Student: What is the target, and where does the binder sit?

Tutor: It is a bacterial protein with a GntR-type helix-turn-helix domain. The site spans helices and an adjoining pair of strands linked by a short loop.

Student: Here is the target sequence: MFRKPSPSSGVPIYVQIKEQIRHAIETGAISAGDQLPGIRSLAETLIINPNTVIKVYRELEQEGVLEILHGLGAFVASCRRSLSRAEEIRGAQELVHEFVDTLKKQGLAEGEIRRLFEAELAGEVQRR

And here is the starting design, a 93-residue minibinder: GISEEEYEELEEALEEAIDEGDDKTFFLYLMYLLEDSSAEDRRRLRRRMRRFFRKLRRRVRDDEGKRRLLRRYKRMFERMVDAYDRASEAAAQ

Here is the predicted structure of the unmutated complex.
């Protein structure tokens, strides 16, 4: 699920991991109420200091993204917290960018992509 | 097993979390210590944490508020280790 961070990217390791967790939540790869990995397991998988994982989990909890339930672990926050409107818009922009890029790689022209989104918004595309 | 160096860093971090009343940071460090722990690991951890809490209580002998705080964190630790023992026993059946 999570990729090993790049020490040479110029972005601090803990920031890279925070952003991977946010992205996983924004894309639905993990959902409200899902449990995050154990601290030792994640640190070993990503080859990082466990203190970095603890820092990340605690900071995301302070921001309302995760909940820490004593005796149970760290979980994606449920309906008790909401992202700011600006964060929601930025997340949506990133998602749209990835989707459009994927469709272009599949060979769809801009006009085809535009028509597909317009149809979906209008409800003209029927699920079978 | 946890190395002596890890225990030294851990004790400093745990004391800081307790001083700040940061239950969540304290819990995250316990989660780290108890993950994939064996029964022997947990016995060793119980012994070290008893010494840790005893040392801290001696330093604040005249501060009843701080001593109550330490008892609360000690109970949190004990309950969590007990839960891991029960989970390990259940998984073995």

How is each mutant judged?

Tutor: Every structure and outcome is a computed prediction, with nothing measured in a lab. Each mutant of the binder is compared with the parent sequence, meaning the best design so far.

Student: Is predicted binding lower or higher after Glu35Gln?

Tutor: Much lower. Glu35, in a binder loop, lies against the target's Gly38 and Arg40 and hydrogen-bonds to the backbone of Ile39, Arg40 and Ser41, plus the Ser41 side chain. With glutamine, the binder has no reliable placement. Glutamine is similar in size but neutral, which suggests that the negative charge matters.

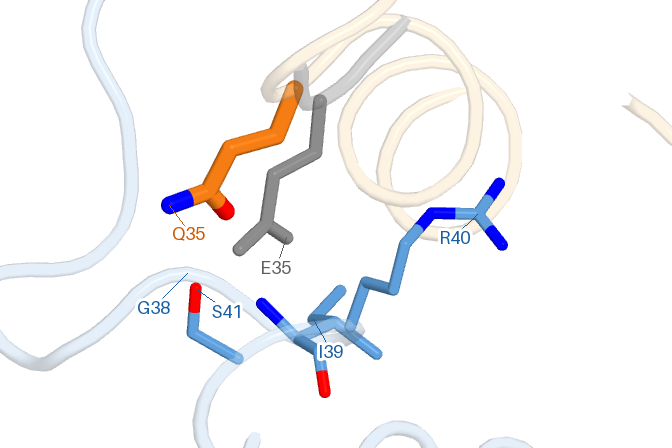
Glu35Gln overlaid on the parent pose by target Gly38 to Ser41, with the old side chain gray, the new one orange and target residues blue. Throughout, dashed lines are the polar contacts of just the one model drawn; the description keeps to bonds found in a majority of the models.

Student: If you tried Thr25Asp, what would you anticipate for binding?

Tutor: Essentially no predicted change. Thr25, in the binder's second helix, only grazes the target's Arg58. Aspartate forms a salt bridge with it, but the binder's Asp22 loses its own, so one bridge may simply replace another.

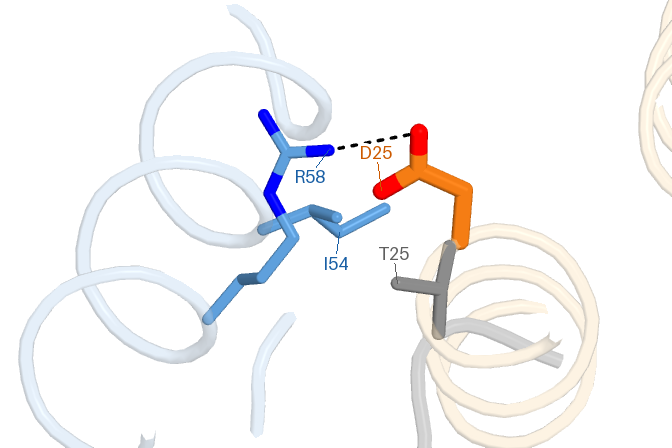
Thr25Asp with target Ile54 and Arg58.

Student: Judge the Glu35Tyr mutant: does predicted binding drop?

Tutor: Yes, sharply. No dependable complex emerges. A bulky, neutral ring probably cannot reproduce glutamate's hydrogen bonds to the target backbone.

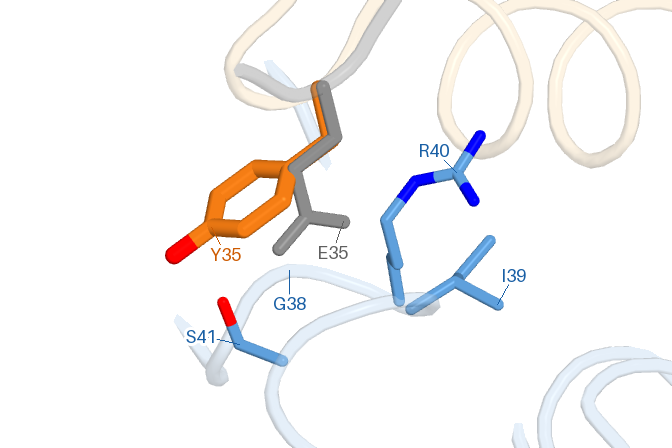
Glu35Tyr overlaid on the parent pose by target Gly38 to Ser41.

Student: Is modelled binding lower or higher after Phe27Gln?

Tutor: Much higher, and this mutant becomes the parent sequence. Phe27, in the second helix, rests on the target's His70, whereas glutamine only brushes His70 and Ile68. The binder's Lys24 also trades its salt bridge with target Glu61 for a hydrogen bond to the Ile68 backbone. A slimmer, polar side chain may suit this edge of the site, though the contacts hardly explain so large a gain.

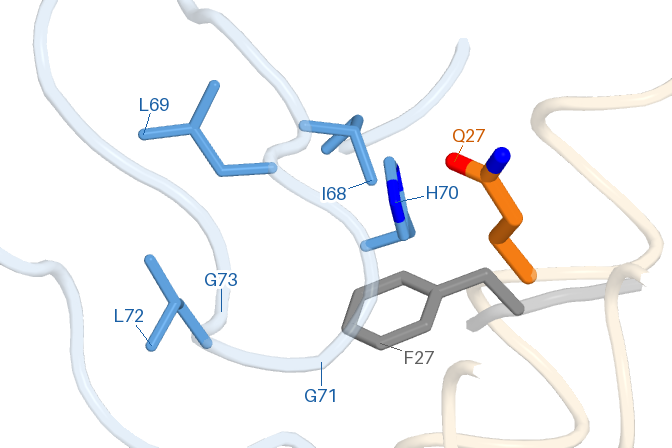
Phe27Gln with target Ile68 to Gly73.

Student: What would you expect from Leu28Ser/Met80Phe?

Tutor: A steep decline in predicted binding. The binder's Leu28 nestles among the target's Ile39, Ile54, Tyr57, Arg58 and Ile68, while Met80, in the fourth helix, meets target His70 and Gly71. The mutant cannot be placed with confidence. Small, polar serine plausibly leaves the hydrophobic patch unfilled, but either substitution could be responsible.

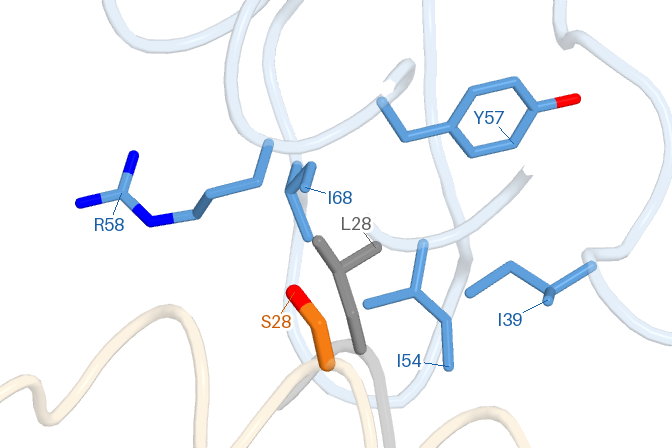
Leu28Ser with target Ile39, Ile54, Tyr57, Arg58 and Ile68.

Student: Judge Glu35Gln on this parent sequence: does computed binding drop?

Tutor: Yes, greatly. Here glutamine keeps most of glutamate's contacts, but the hydrogen bond to the target's Ser41 backbone goes, as does packing between binder Met31 and target Ile39. Backbone NH groups at the start of a helix generally welcome a negative charge, so a neutral amide is probably a poor substitute.

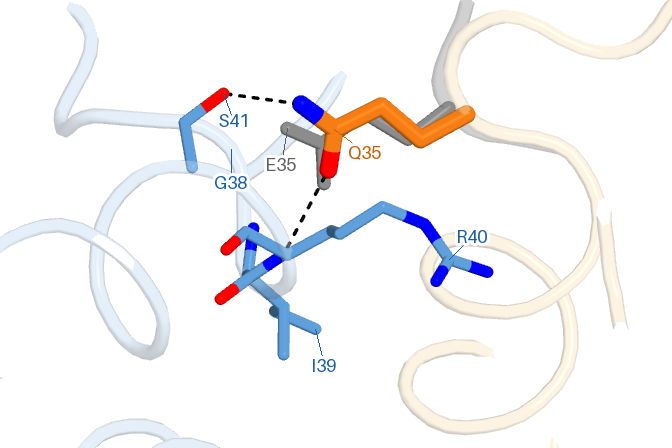
Glu35Gln with target Gly38 to Ser41.

Student: Is predicted binding lower or higher after Thr25Glu/Leu30Val?

Tutor: Neither; essentially the same. Glutamate leans on the target's Arg58 more than threonine does, while binder position 30, also in the second helix, has no lasting target contact either way. The binder's Ile2 gains contact with target Arg40, and Glu35 loses its bond to the target's Ser41 side chain. Neither substitution is kept.

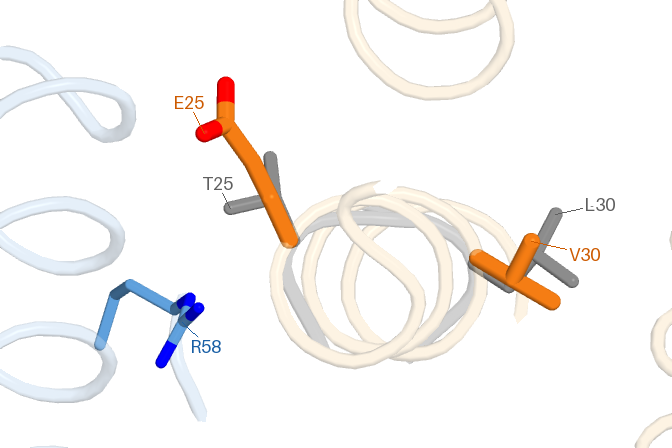
Thr25Glu/Leu30Val with target Arg58.

Student: If you tried Tyr29Arg, what outcome would you anticipate?

Tutor: Essentially no change in modelled binding, so the parent sequence stays. From the second helix, both side chains hydrogen-bond to the target's Asn51 and lie against Ile54. Arginine's long stem and polar tip apparently do the same job as tyrosine.

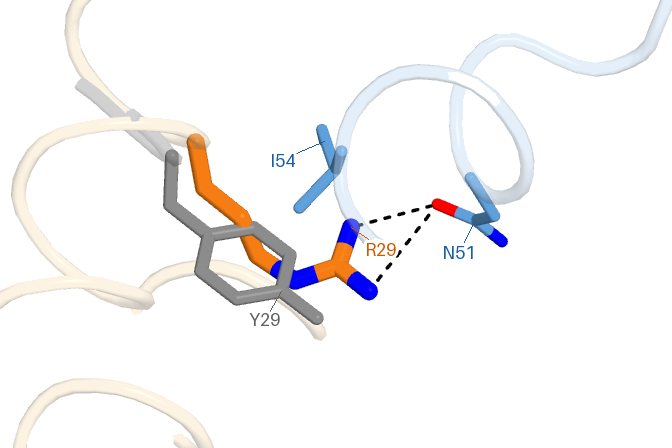
Tyr29Arg with target Asn51 and Ile54, the parent overlaid on the mutant's pose.

Student: Judge Asp22Glu/Leu28Lys: does predicted binding drop?

Tutor: Yes, it falls a long way. In the parent sequence, the loop residue Asp22 pairs with target Arg58 and Leu28 fills the hydrophobic patch, but the mutant finds no convincing pose. Burying lysine's charge is a likely cost, although the longer acid at position 22 may contribute.

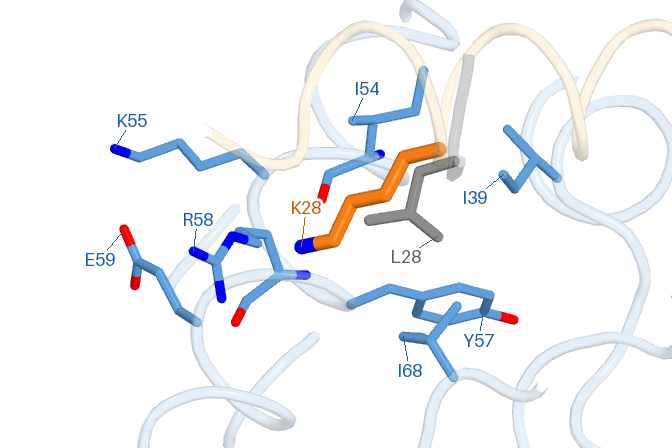
Leu28Lys overlaid on the parent pose, with target residues including Ile39, Ile54, Tyr57 and Ile68.

Student: Is computed binding lower or higher after Glu35Asn?

Tutor: Far lower. The binder's placement becomes uncertain. Asparagine is both neutral and shorter than glutamate, so it presumably lacks the charge and reach to engage the target backbone around Arg40.

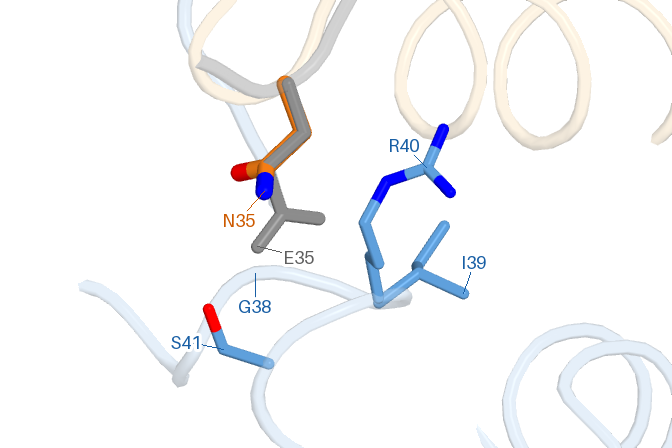
Glu35Asn overlaid on the parent pose by target Gly38 to Ser41.

Student: What would you anticipate from Glu35Asp/Ala83Val?

Tutor: A large decline in predicted binding. Aspartate keeps the charge and still bonds to the target's Arg40 and Ser41, but misses the Ile39 backbone. In the fourth helix, valine touches target Gly71 just as alanine does. The acid's shorter reach is a plausible cause, though valine's effect is not separated from it.

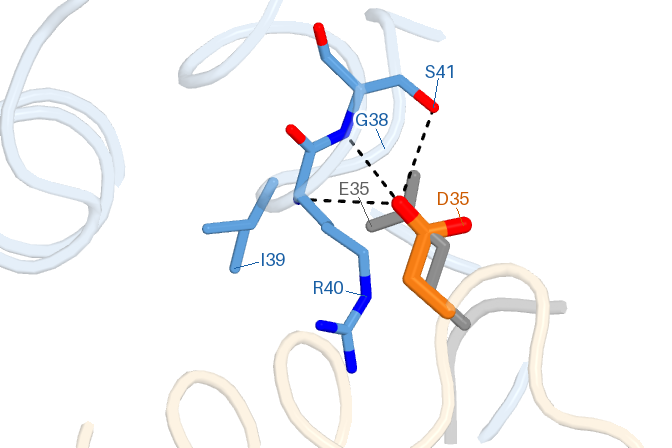
Glu35Asp with target Gly38 to Ser41.

Student: Judge the Tyr32Ile mutant: does modelled binding drop?

Tutor: Yes, severely. Tyr32, in the second helix, spreads over the target's Ile39, Arg40 and Pro50, and its backbone hydrogen-bonds to Arg40. Isoleucine yields no trustworthy arrangement. Being hydrophobic seems insufficient here, perhaps because a short, branched side chain cannot cover the same surface as the ring.

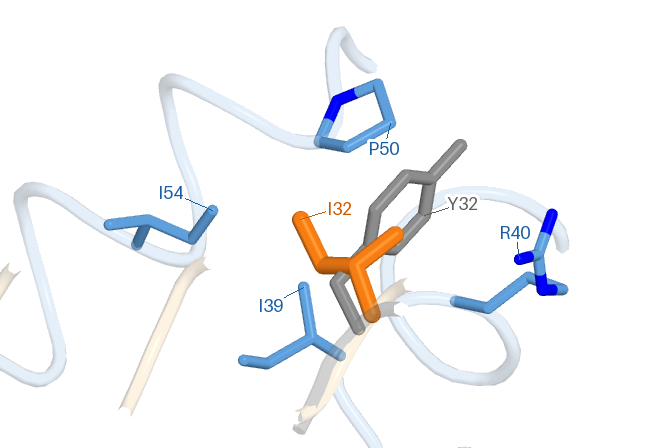
Tyr32Ile overlaid on the parent pose with target Ile39, Arg40, Pro50 and Ile54.

Student: Is predicted binding lower or higher after Leu28Phe?

Tutor: Lower. Phenylalanine keeps most of leucine's partners on the target, but loses Ile39 and reaches Glu61 instead. The binder's Lys24 also gives up target Ile68 and forms a salt bridge with Glu61. The patch seems to fit leucine's shape better than a larger, flat ring.

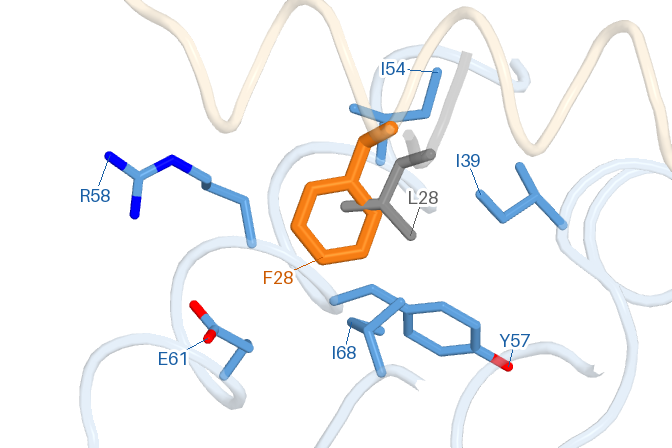
Leu28Phe with target Ile39, Ile54, Tyr57, Arg58, Glu61 and Ile68.

Student: What would you expect from Glu35Tyr with Gln27 in the binder?

Tutor: A large decline in computed binding, as before. Glutamate's hydrogen bonds again give way to an uncertain pose, so Gln27 does not compensate.

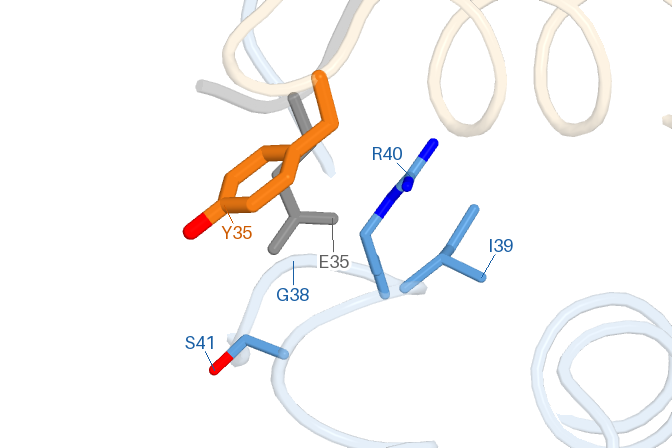
Glu35Tyr overlaid on the parent pose by target Gly38 to Ser41.

Student: Judge Tyr29Arg/Ala83Arg: does predicted binding drop?

Tutor: No, it climbs, and both substitutions join the parent sequence. Arg29 preserves the contacts with target Asn51 and Ile54, while Arg83 lies against target Leu72 where alanine meets Gly71. Since Tyr29Arg alone changes little, the gain points to Arg83, alone or in concert with Arg29. Its longer reach to the target strand may be the reason.

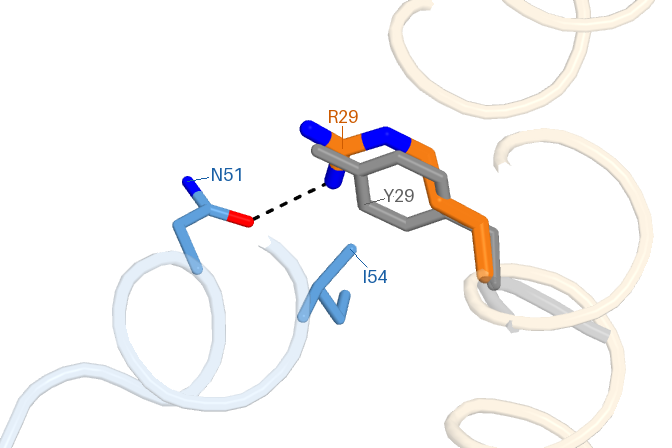
Tyr29Arg with target Asn51 and Ile54.

Student: Is modelled binding lower or higher after Met80Ala?

Tutor: Neither; about the same, so methionine stays. Met80 rests on the target's Gly71, which alanine scarcely reaches, while the binder's Gln27 gains a hydrogen bond to the target's His70 backbone. Either the methionine contact matters little or the new bond offsets its loss.

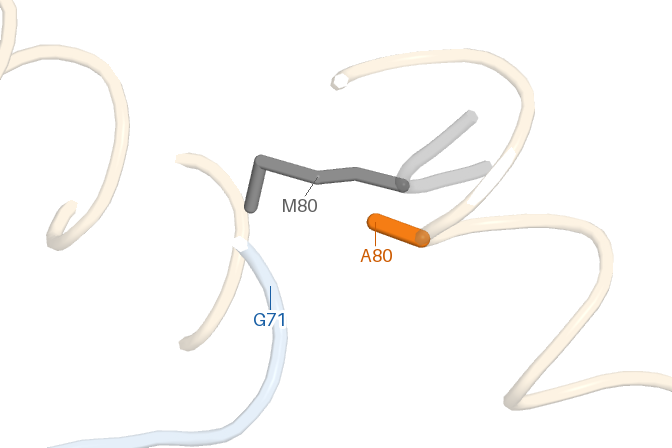
Met80Ala with target Gly71.

Student: If you tried Tyr84His, what would you anticipate?

Tutor: An improvement in predicted binding, and the substitution is kept. Tyr84, in the fourth helix, only skims the target's Gly71, and histidine has no persistent target contact. These contacts do not explain the gain.

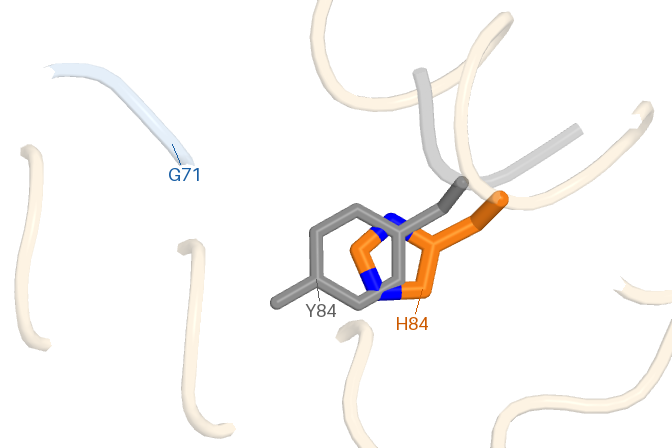
Tyr84His with target Gly71.

Student: Which design comes out best overall?

Tutor: The one carrying Phe27Gln/Tyr29Arg/Ala83Arg/Tyr84His. It is predicted to bind far better than the starting design, with a confidently modelled interface.

Its sequence is: GISEEEYEELEEALEEAIDEGDDKTFQLRLMYLLEDSSAEDRRRLRRRMRRFFRKLRRRVRDDEGKRRLLRRYKRMFERMVDRHDRASEAAAQ

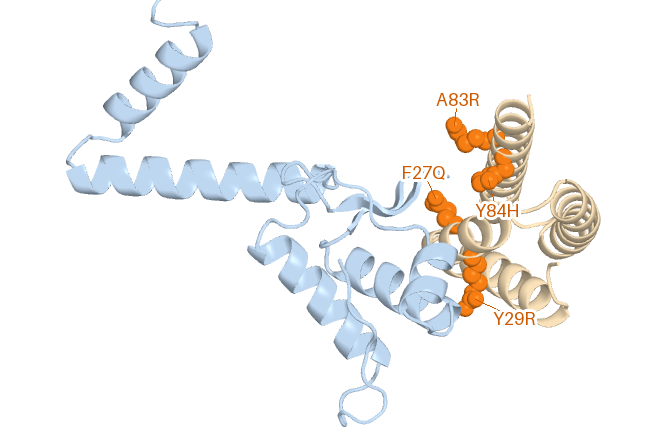
The final complex, with the target pale blue, the binder pale orange and side chains that differ from the start as orange spheres.

Student: So what does this target want from a binder?

Tutor: The predictions favor an interface carried by the binder's second helix and the loop after it. They favor glutamate at position 35, apparently for both its charge and its reach to the target backbone from Ile39 to Ser41. Leucine at 28 suits the hydrophobic patch around target Ile39, Ile54 and Ile68, and tyrosine at 32 covers target Ile39, Arg40 and Pro50.

Around that core, they favor glutamine over phenylalanine at binder position 27, arginine at 83 alongside arginine at 29, and histidine at 84. Positions 25 and 30 tolerate the substitutions tried, and position 80 tolerates alanine.

They argue against neutral replacements for Glu35, isoleucine at 32 and phenylalanine at 28. Aspartate at 35 and serine or lysine at 28 also look unfavorable, though each appears only alongside another substitution. Extra contact is not automatically rewarded, since the gains at 27 and 84 both come with smaller side chains.